Scientist: What is the target, and where does the binder sit on it?

Colleague: It is a DUF1858 domain-containing protein from Peptostreptococcus, possibly just one domain of it. The site combines helices and an intervening loop, with nonpolar side chains bordered by polar and charged ones.

Scientist: The target sequence is: MSNLKSEEVFLESRSGIRLDTPVRELFEKFSYLKEYLVMVNPKFNQLKSMASIGGLDKMTVSDLADLGNMPAESIIYMMESRISED

The starting design, a 71-residue minibinder, is: SELRQVVRIFLRIARRMEDPEELRRFKRFLRSFVRQNGENNGLDDEEVEELIEEATERIEELLERLEEEQQ

Modelled complex:
Amino acid sequence: MSNLKSEEVFLESRSGIRLDTPVRELFEKFSYLKEYLVMVNPKFNQLKSMASIGGLDKMTVSDLADLGNMPAESIIYMMESRISED
Amino acid sequence: SELRQVVRIFLRIARRMEDPEELRRFKRFLRSFVRQNGENNGLDDEEVEELIEEATERIEELLERLEEEQQ
Repeated sequence: MSNLKSEEVFLESRSGIRLDTPVRELFEKFSYLKEYLVMVNPKFNQLKSMASIGGLDKMTVSDLADLGNMPAESIIYMMESRISED
Repeated sequence: SELRQVVRIFLRIARRMEDPEELRRFKRFLRSFVRQNGENNGLDDEEVEELIEEATERIEELLERLEEEQQ
């Protein structure tokens, strides 16, 4: 029915998270997400190191998904689930 | 390997960096990252050094381009 590749760029989550959302902005708005991601998936352990050297300024949600080896839709839903519990 | 894929992701992020000092810190980070994670990903010492050299060359190219753009 729909072209999923094209529509993934336009998907917005309940909190407005997009594939191109800068991770620095995301973690500033929802300060608990960095620790949460590290807790649930060891592949995100590098986020702490990257934050200390300013690497999150140019990282996007799409990069997060790739780093965690998971579909972008899955990481967005995971983050939205955590946000809804706050 | 997963390590090579992660390095490619990190290099993609580095291409977006606009500050040479940020890139130099990122280069140092990336070199350390490959050394720490090479053994866990089944790379021998030679493969680790080759990956480090490759990543370093990519960062150095970015630094050259960036410094030309900012003069």

How do they fit together?

Colleague: The structures and binding effects are computed rather than measured, so they may be mistaken. The binder's I9, F10 and I13 on helix 1, with F26, F29 and F33 on helix 2, cover a target surface that includes M50, I53, M59 and L67. Binder E2 forms a salt bridge with target K43, while binder R12 pairs with target D63 and D66, and binder R16 with D63. Each variant is compared with the reference, the best design so far.

Scientist: What does I to H at position 13, in the binder's helix 1, do?

Colleague: It ranks far lower, so the starting design remains the reference. Binder I13 nestles among target M50, K58, M59 and D63, whereas the variant cannot be placed reliably on the target. A polar ring probably suits this space between methionines poorly.

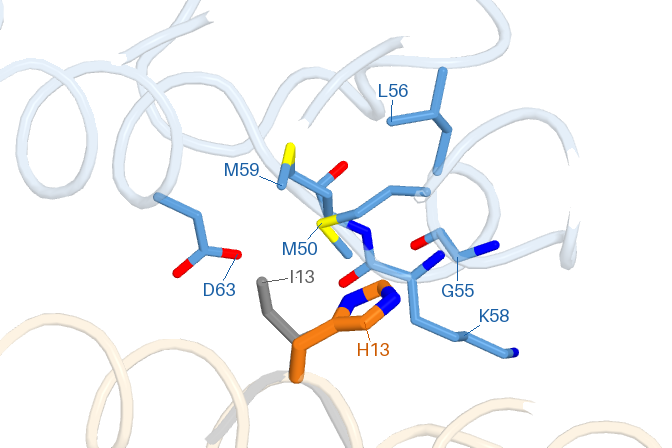
I to H at position 13, overlaid on the earlier pose, with the old side chain gray, the new one orange, and target residues including M50, K58 and M59 blue. Dashes in these pictures mark polar contacts in a single prediction; the text counts only contacts that most of the models share.

Scientist: And F to H at position 33, in helix 2?

Colleague: That is predicted to be advantageous, and it becomes the reference. Both rings lie against target Q46, and elsewhere binder I13 loses contact with target M50. Histidine may be a better neighbor for a polar amide, although the contacts alone don't explain the gain.

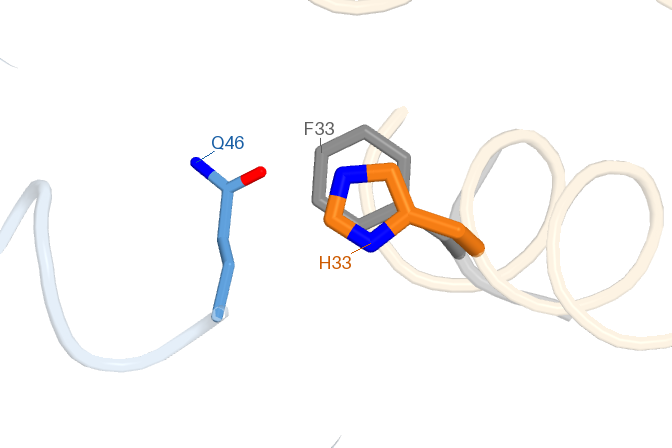
F to H at position 33, beside target Q46.

Scientist: What about V to I at position 6, V to A at position 48 and A to S at position 55?

Colleague: Together they are expected to hurt, and none is kept. On helix 1, binder V6 rests on target L67, while I6 only grazes target Q46. Binder H33 trades its packing against Q46 for a hydrogen bond, and binder F29 loses target M50. Positions 48 and 55, in helix 3, have no lasting contact with the target but could affect the fold, so no single change can be blamed.

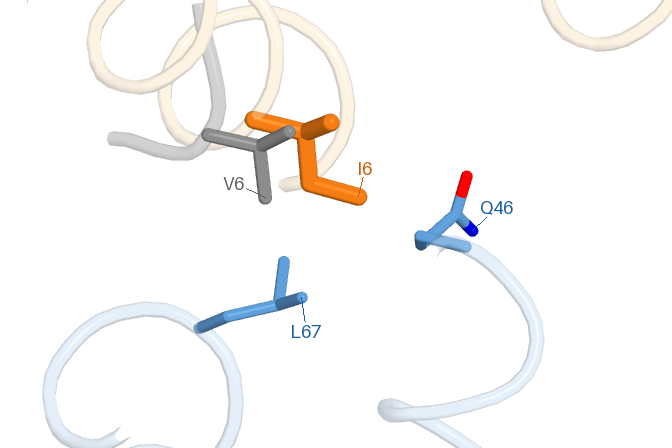
V to I at position 6, with target Q46 and L67.

Scientist: Suppose we combine I to F at position 9, I to M at position 13 and F to W at position 29.

Colleague: That is predicted to be very damaging, and the reference stands. There, binder I9 meets target D66, binder I13 meets target K58, M59 and D63, and binder F29 covers target S49, M50 and I53. The variant has no dependable bound arrangement. Larger rings and a longer side chain may overcrowd the interface.

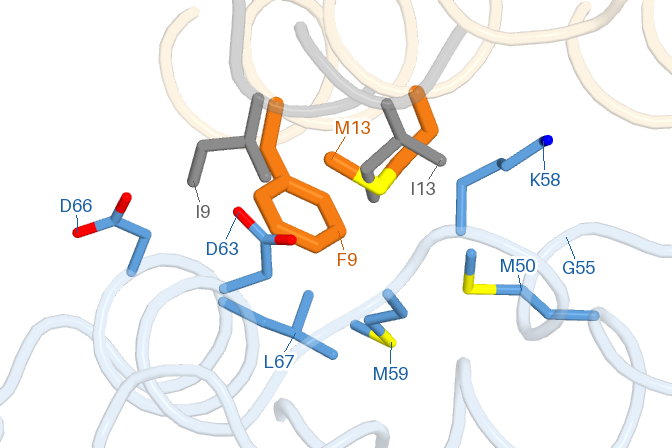
I to F at position 9 and I to M at position 13, near target M50, M59, D66 and L67.

Scientist: How does I to V at position 9 fare?

Colleague: It is predicted to be tolerated, ranking about level, so I9 stays. The shorter side chain touches target D63 and L67 instead of D66, and binder F10 also reaches L67. The packing seems able to adjust to a missing methyl group.

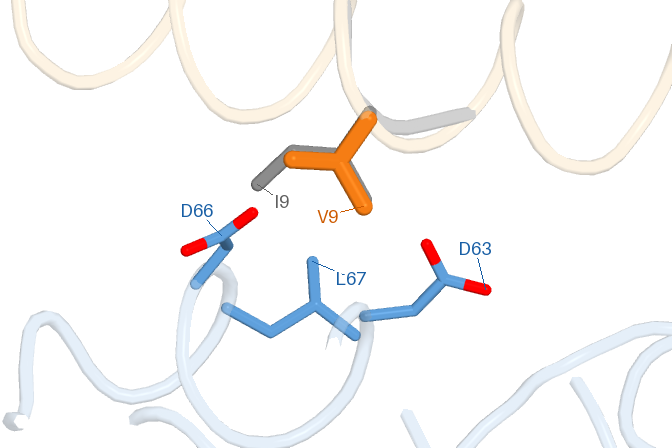
I to V at position 9, with target D63, D66 and L67.

Scientist: What happens with R to F at position 25, in helix 2?

Colleague: The variant ranks much lower and is dropped. Binder R25 only brushes target I53, and with phenylalanine no trustworthy complex emerges. A nonpolar ring should suit isoleucine chemically, so the difficulty may be space: binder F29, one helical turn away, already lies against I53.

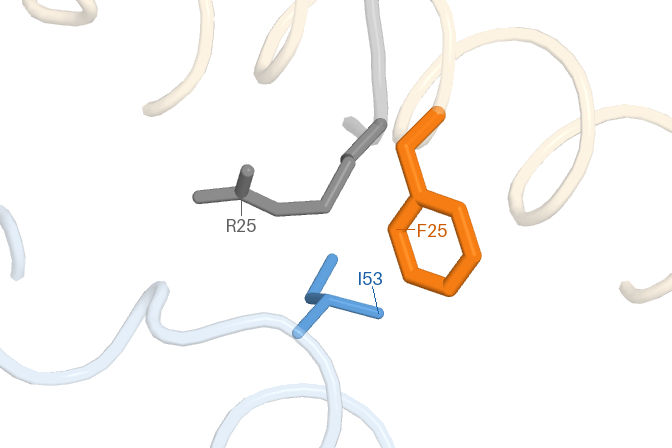
R to F at position 25, near target I53.

Scientist: And M to F at position 17, R to F at position 25 and F to G at position 29?

Colleague: These rank about the same as the reference, which is retained. Binder F25 now settles on target I53, while G29, lacking a side chain, gives up nearly all the contact F29 made. This suggests that removing one ring makes room for the other. In the binder's loop, F17 lies against target G54 and K58, where M17 merely skimmed K58.

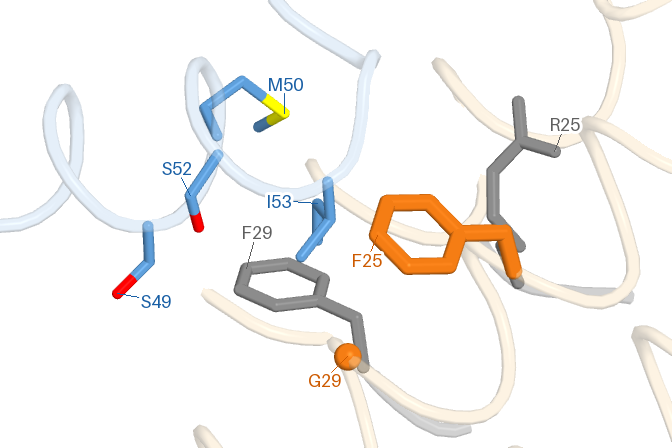
F to G at position 29 and R to F at position 25, with target S49, M50, S52 and I53.

Scientist: What about I to V at position 13, with R to F at position 25 and F to G at position 29?

Colleague: This combination is expected to help, and all three changes enter the reference. Binder V13 keeps target K58 and M59, loses D63 and gains M50 and G55. Binder F25 again takes over from position 29 on target I53, and binder F10 gains target S49 and I53. The smaller valine may let helix 1 sit more snugly against the target's loop. Its contribution isn't isolated, though, because the previous variant also differs at position 17.

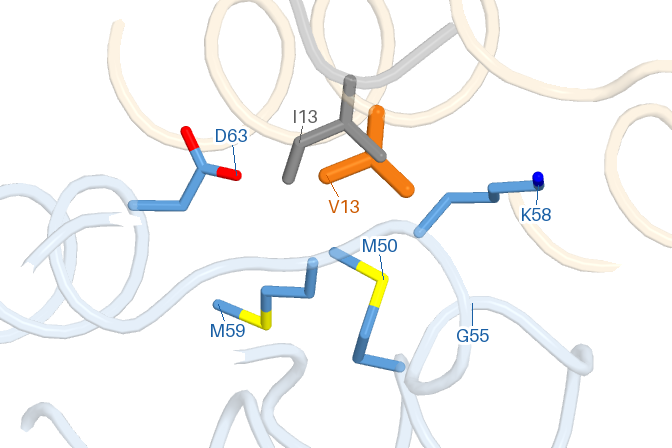
I to V at position 13, among target M50, G55, K58, M59 and D63.

Scientist: What does M to S at position 17, in the binder's loop, do?

Colleague: It is expected to hurt considerably, so M17 stays. Methionine lightly touches target G54, G55 and K58, and serine keeps only a faint contact with K58. Binder V13 loses target M50, although binder Q5 gains a hydrogen bond to the backbone of target D66. These modest shifts hardly explain so large a drop. Perhaps methionine shelters the neighboring nonpolar packing in a way that a small polar residue cannot.

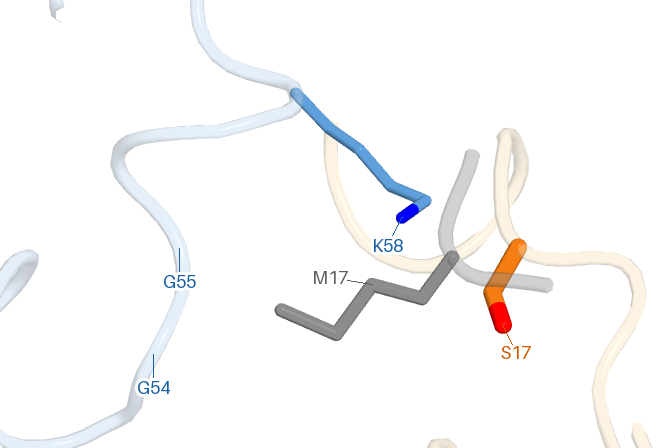
M to S at position 17, beside target G54, G55 and K58.

Scientist: And E to R at position 57, in the binder's helix 3?

Colleague: The ranking is essentially unchanged, and the change isn't adopted. Neither side chain engages the target consistently, which is probably why reversing the charge matters so little.

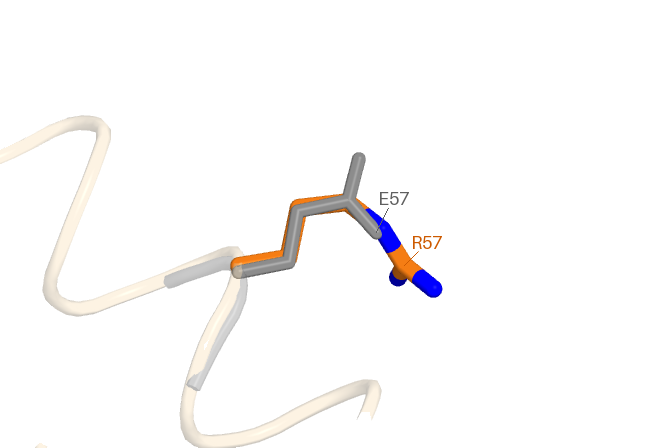
E to R at position 57, with no target residue near enough to draw.

Scientist: How about R to Q at position 16, E to Q at position 18 and L to E at position 30?

Colleague: That set is predicted to be severely damaging and is discarded. Its position on the target is uncertain. In the reference, binder R16 lies along target K58, hydrogen-bonds to its backbone and forms a salt bridge with target D63. Binder E18 and L30 just graze target K58 and I53, respectively. Losing the arginine's charge could be costly, as could putting a carboxylate near I53.

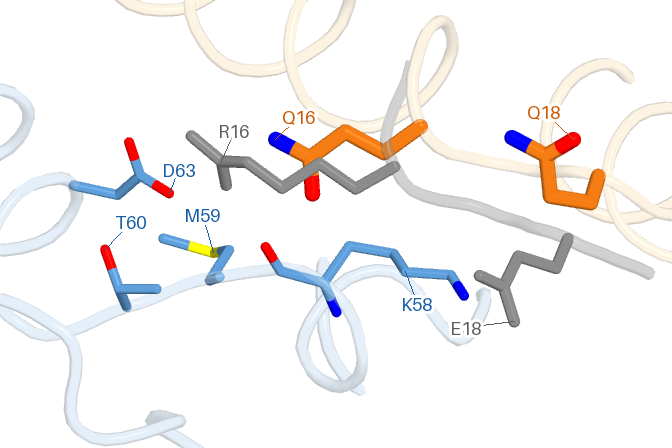
R to Q at position 16 and E to Q at position 18, with target K58, M59, T60 and D63.

Scientist: And E to Q at position 18 alone?

Colleague: It is predicted to be tolerated, with no real gain, so the reference keeps E18. This loop position loses its faint contact with target K58, apparently at little cost. That points to position 16, position 30 or both for the previous drop.

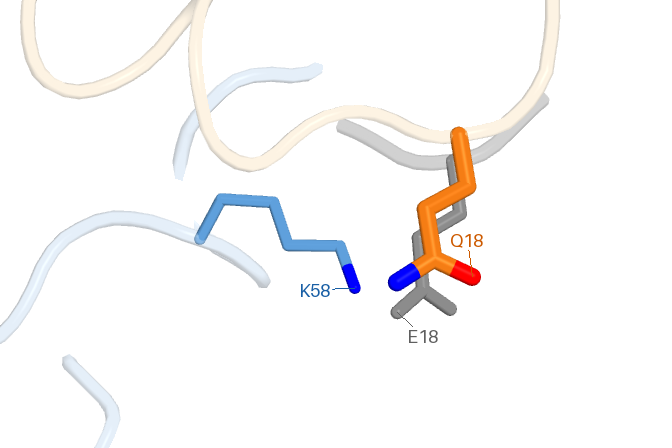
E to Q at position 18, near target K58.

Scientist: What comes of E to D at position 2, F to V at position 10 and H to N at position 33?

Colleague: The variant ranks lower and isn't carried forward. Binder D2 preserves the salt bridge with target K43. Binder H33 by now hydrogen-bonds to target Q46 and S49, and N33 keeps the bond to Q46. Binder F10 spans target S49, M50 and I53, but V10 scarcely reaches M50, and binder V13 loses M50 as well. Reduced nonpolar coverage is a plausible cause, though the changes aren't separated.

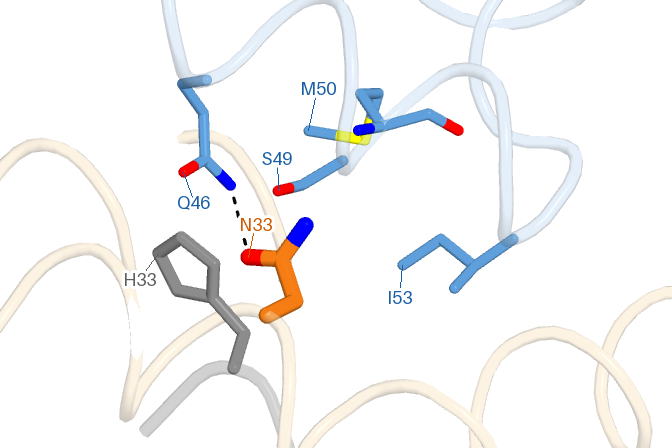
H to N at position 33, with target Q46, S49, M50 and I53.

Scientist: Consider V to I at position 6, M to F at position 17 and H to F at position 33.

Colleague: They rank roughly level with the reference, which stays. Binder I6 keeps target Q46 but loses L67. Binder F17 makes fuller contact than methionine with target G54 and K58, while binder F33 lies against target Q46 and S49 without histidine's hydrogen bonds. Gains and losses may cancel, or each may be small.

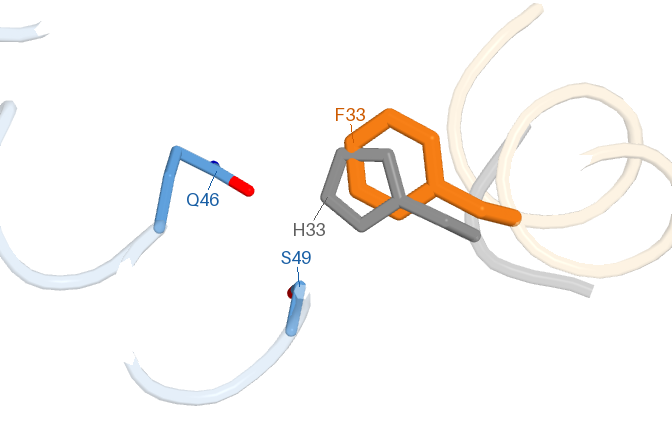
H to F at position 33, beside target Q46 and S49.

Scientist: What about R to D at position 16, F to M at position 26 and H to S at position 33?

Colleague: They are expected to hurt badly, and none is kept. No reliable docking is predicted. Aspartate would put a negative charge near target D63, the arginine's former partner. Methionine replaces a helix 2 ring covering target M50, I53 and G55, and serine may be too short to bridge target Q46 and S49. Any of these could contribute.

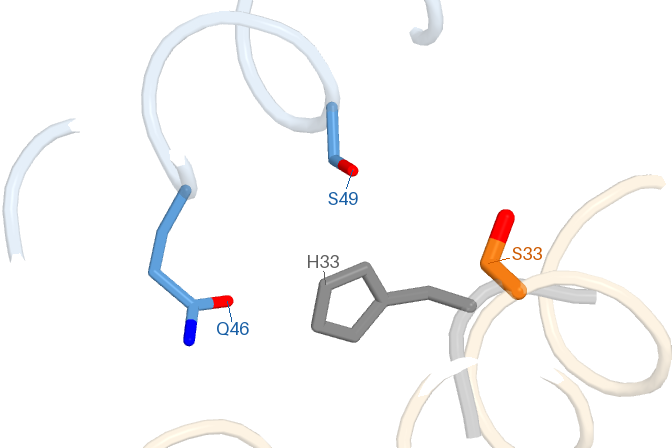
H to S at position 33, overlaid on the earlier pose, with target Q46 and S49.

Scientist: And V to N at position 6, V to Y at position 13 and H to S at position 33?

Colleague: This variant ranks far lower and is set aside, with no clear placement on the target. Tyrosine is probably too bulky for the niche that binder V13 fills among target M50, G55, K58 and M59. However, asparagine also puts a polar group near target L67, and serine removes the hydrogen-bonding ring, so the cause remains open.

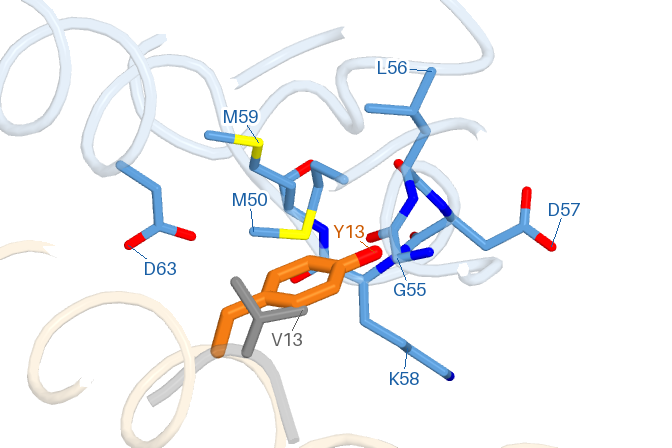
V to Y at position 13, overlaid on the earlier pose, among target residues including M50, G55, K58 and M59.

Scientist: Which design is best overall?

Colleague: The one carrying I to V at position 13, R to F at position 25, F to G at position 29 and F to H at position 33. It ranks far higher than the start, and its interface is predicted with confidence.

Its sequence is: SELRQVVRIFLRVARRMEDPEELRFFKRGLRSHVRQNGENNGLDDEEVEELIEEATERIEELLERLEEEQQ

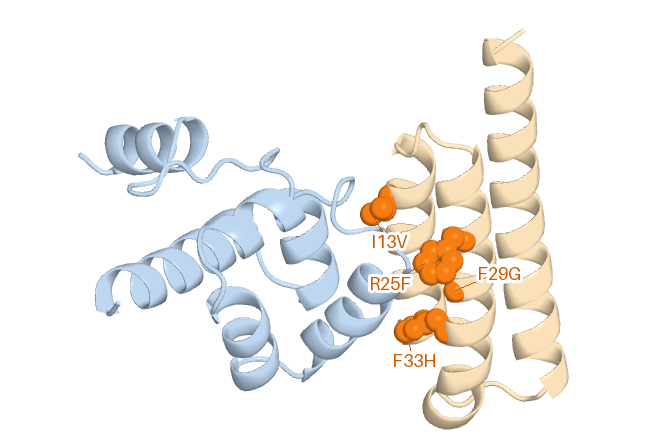
The final complex, with the target pale blue, the binder pale orange and the side chains that differ from the start as orange spheres.

Scientist: So what does this target want from a binder?

Colleague: The predictions favor nonpolar cover over target M50 and I53, supplied by binder F10, F25 and F26, with G29 apparently leaving room for F25. Along helix 1 they favor compact, branched side chains: valine at positions 6 and 13, and isoleucine or valine at 9. Position 17 seems to need a sizable nonpolar residue. Around the edge, the preferred design pairs binder E2 with target K43, sets binder R12 and R16 against the target's acidic D63 and D66 patch, and offers binder H33 to target Q46 and S49.

The predictions disfavor histidine at position 13, serine at 17, and phenylalanines at both 25 and 29. Less certainly, since those changes come in combinations, they also argue against extra bulk at position 13, shrinking F10 and replacing R16.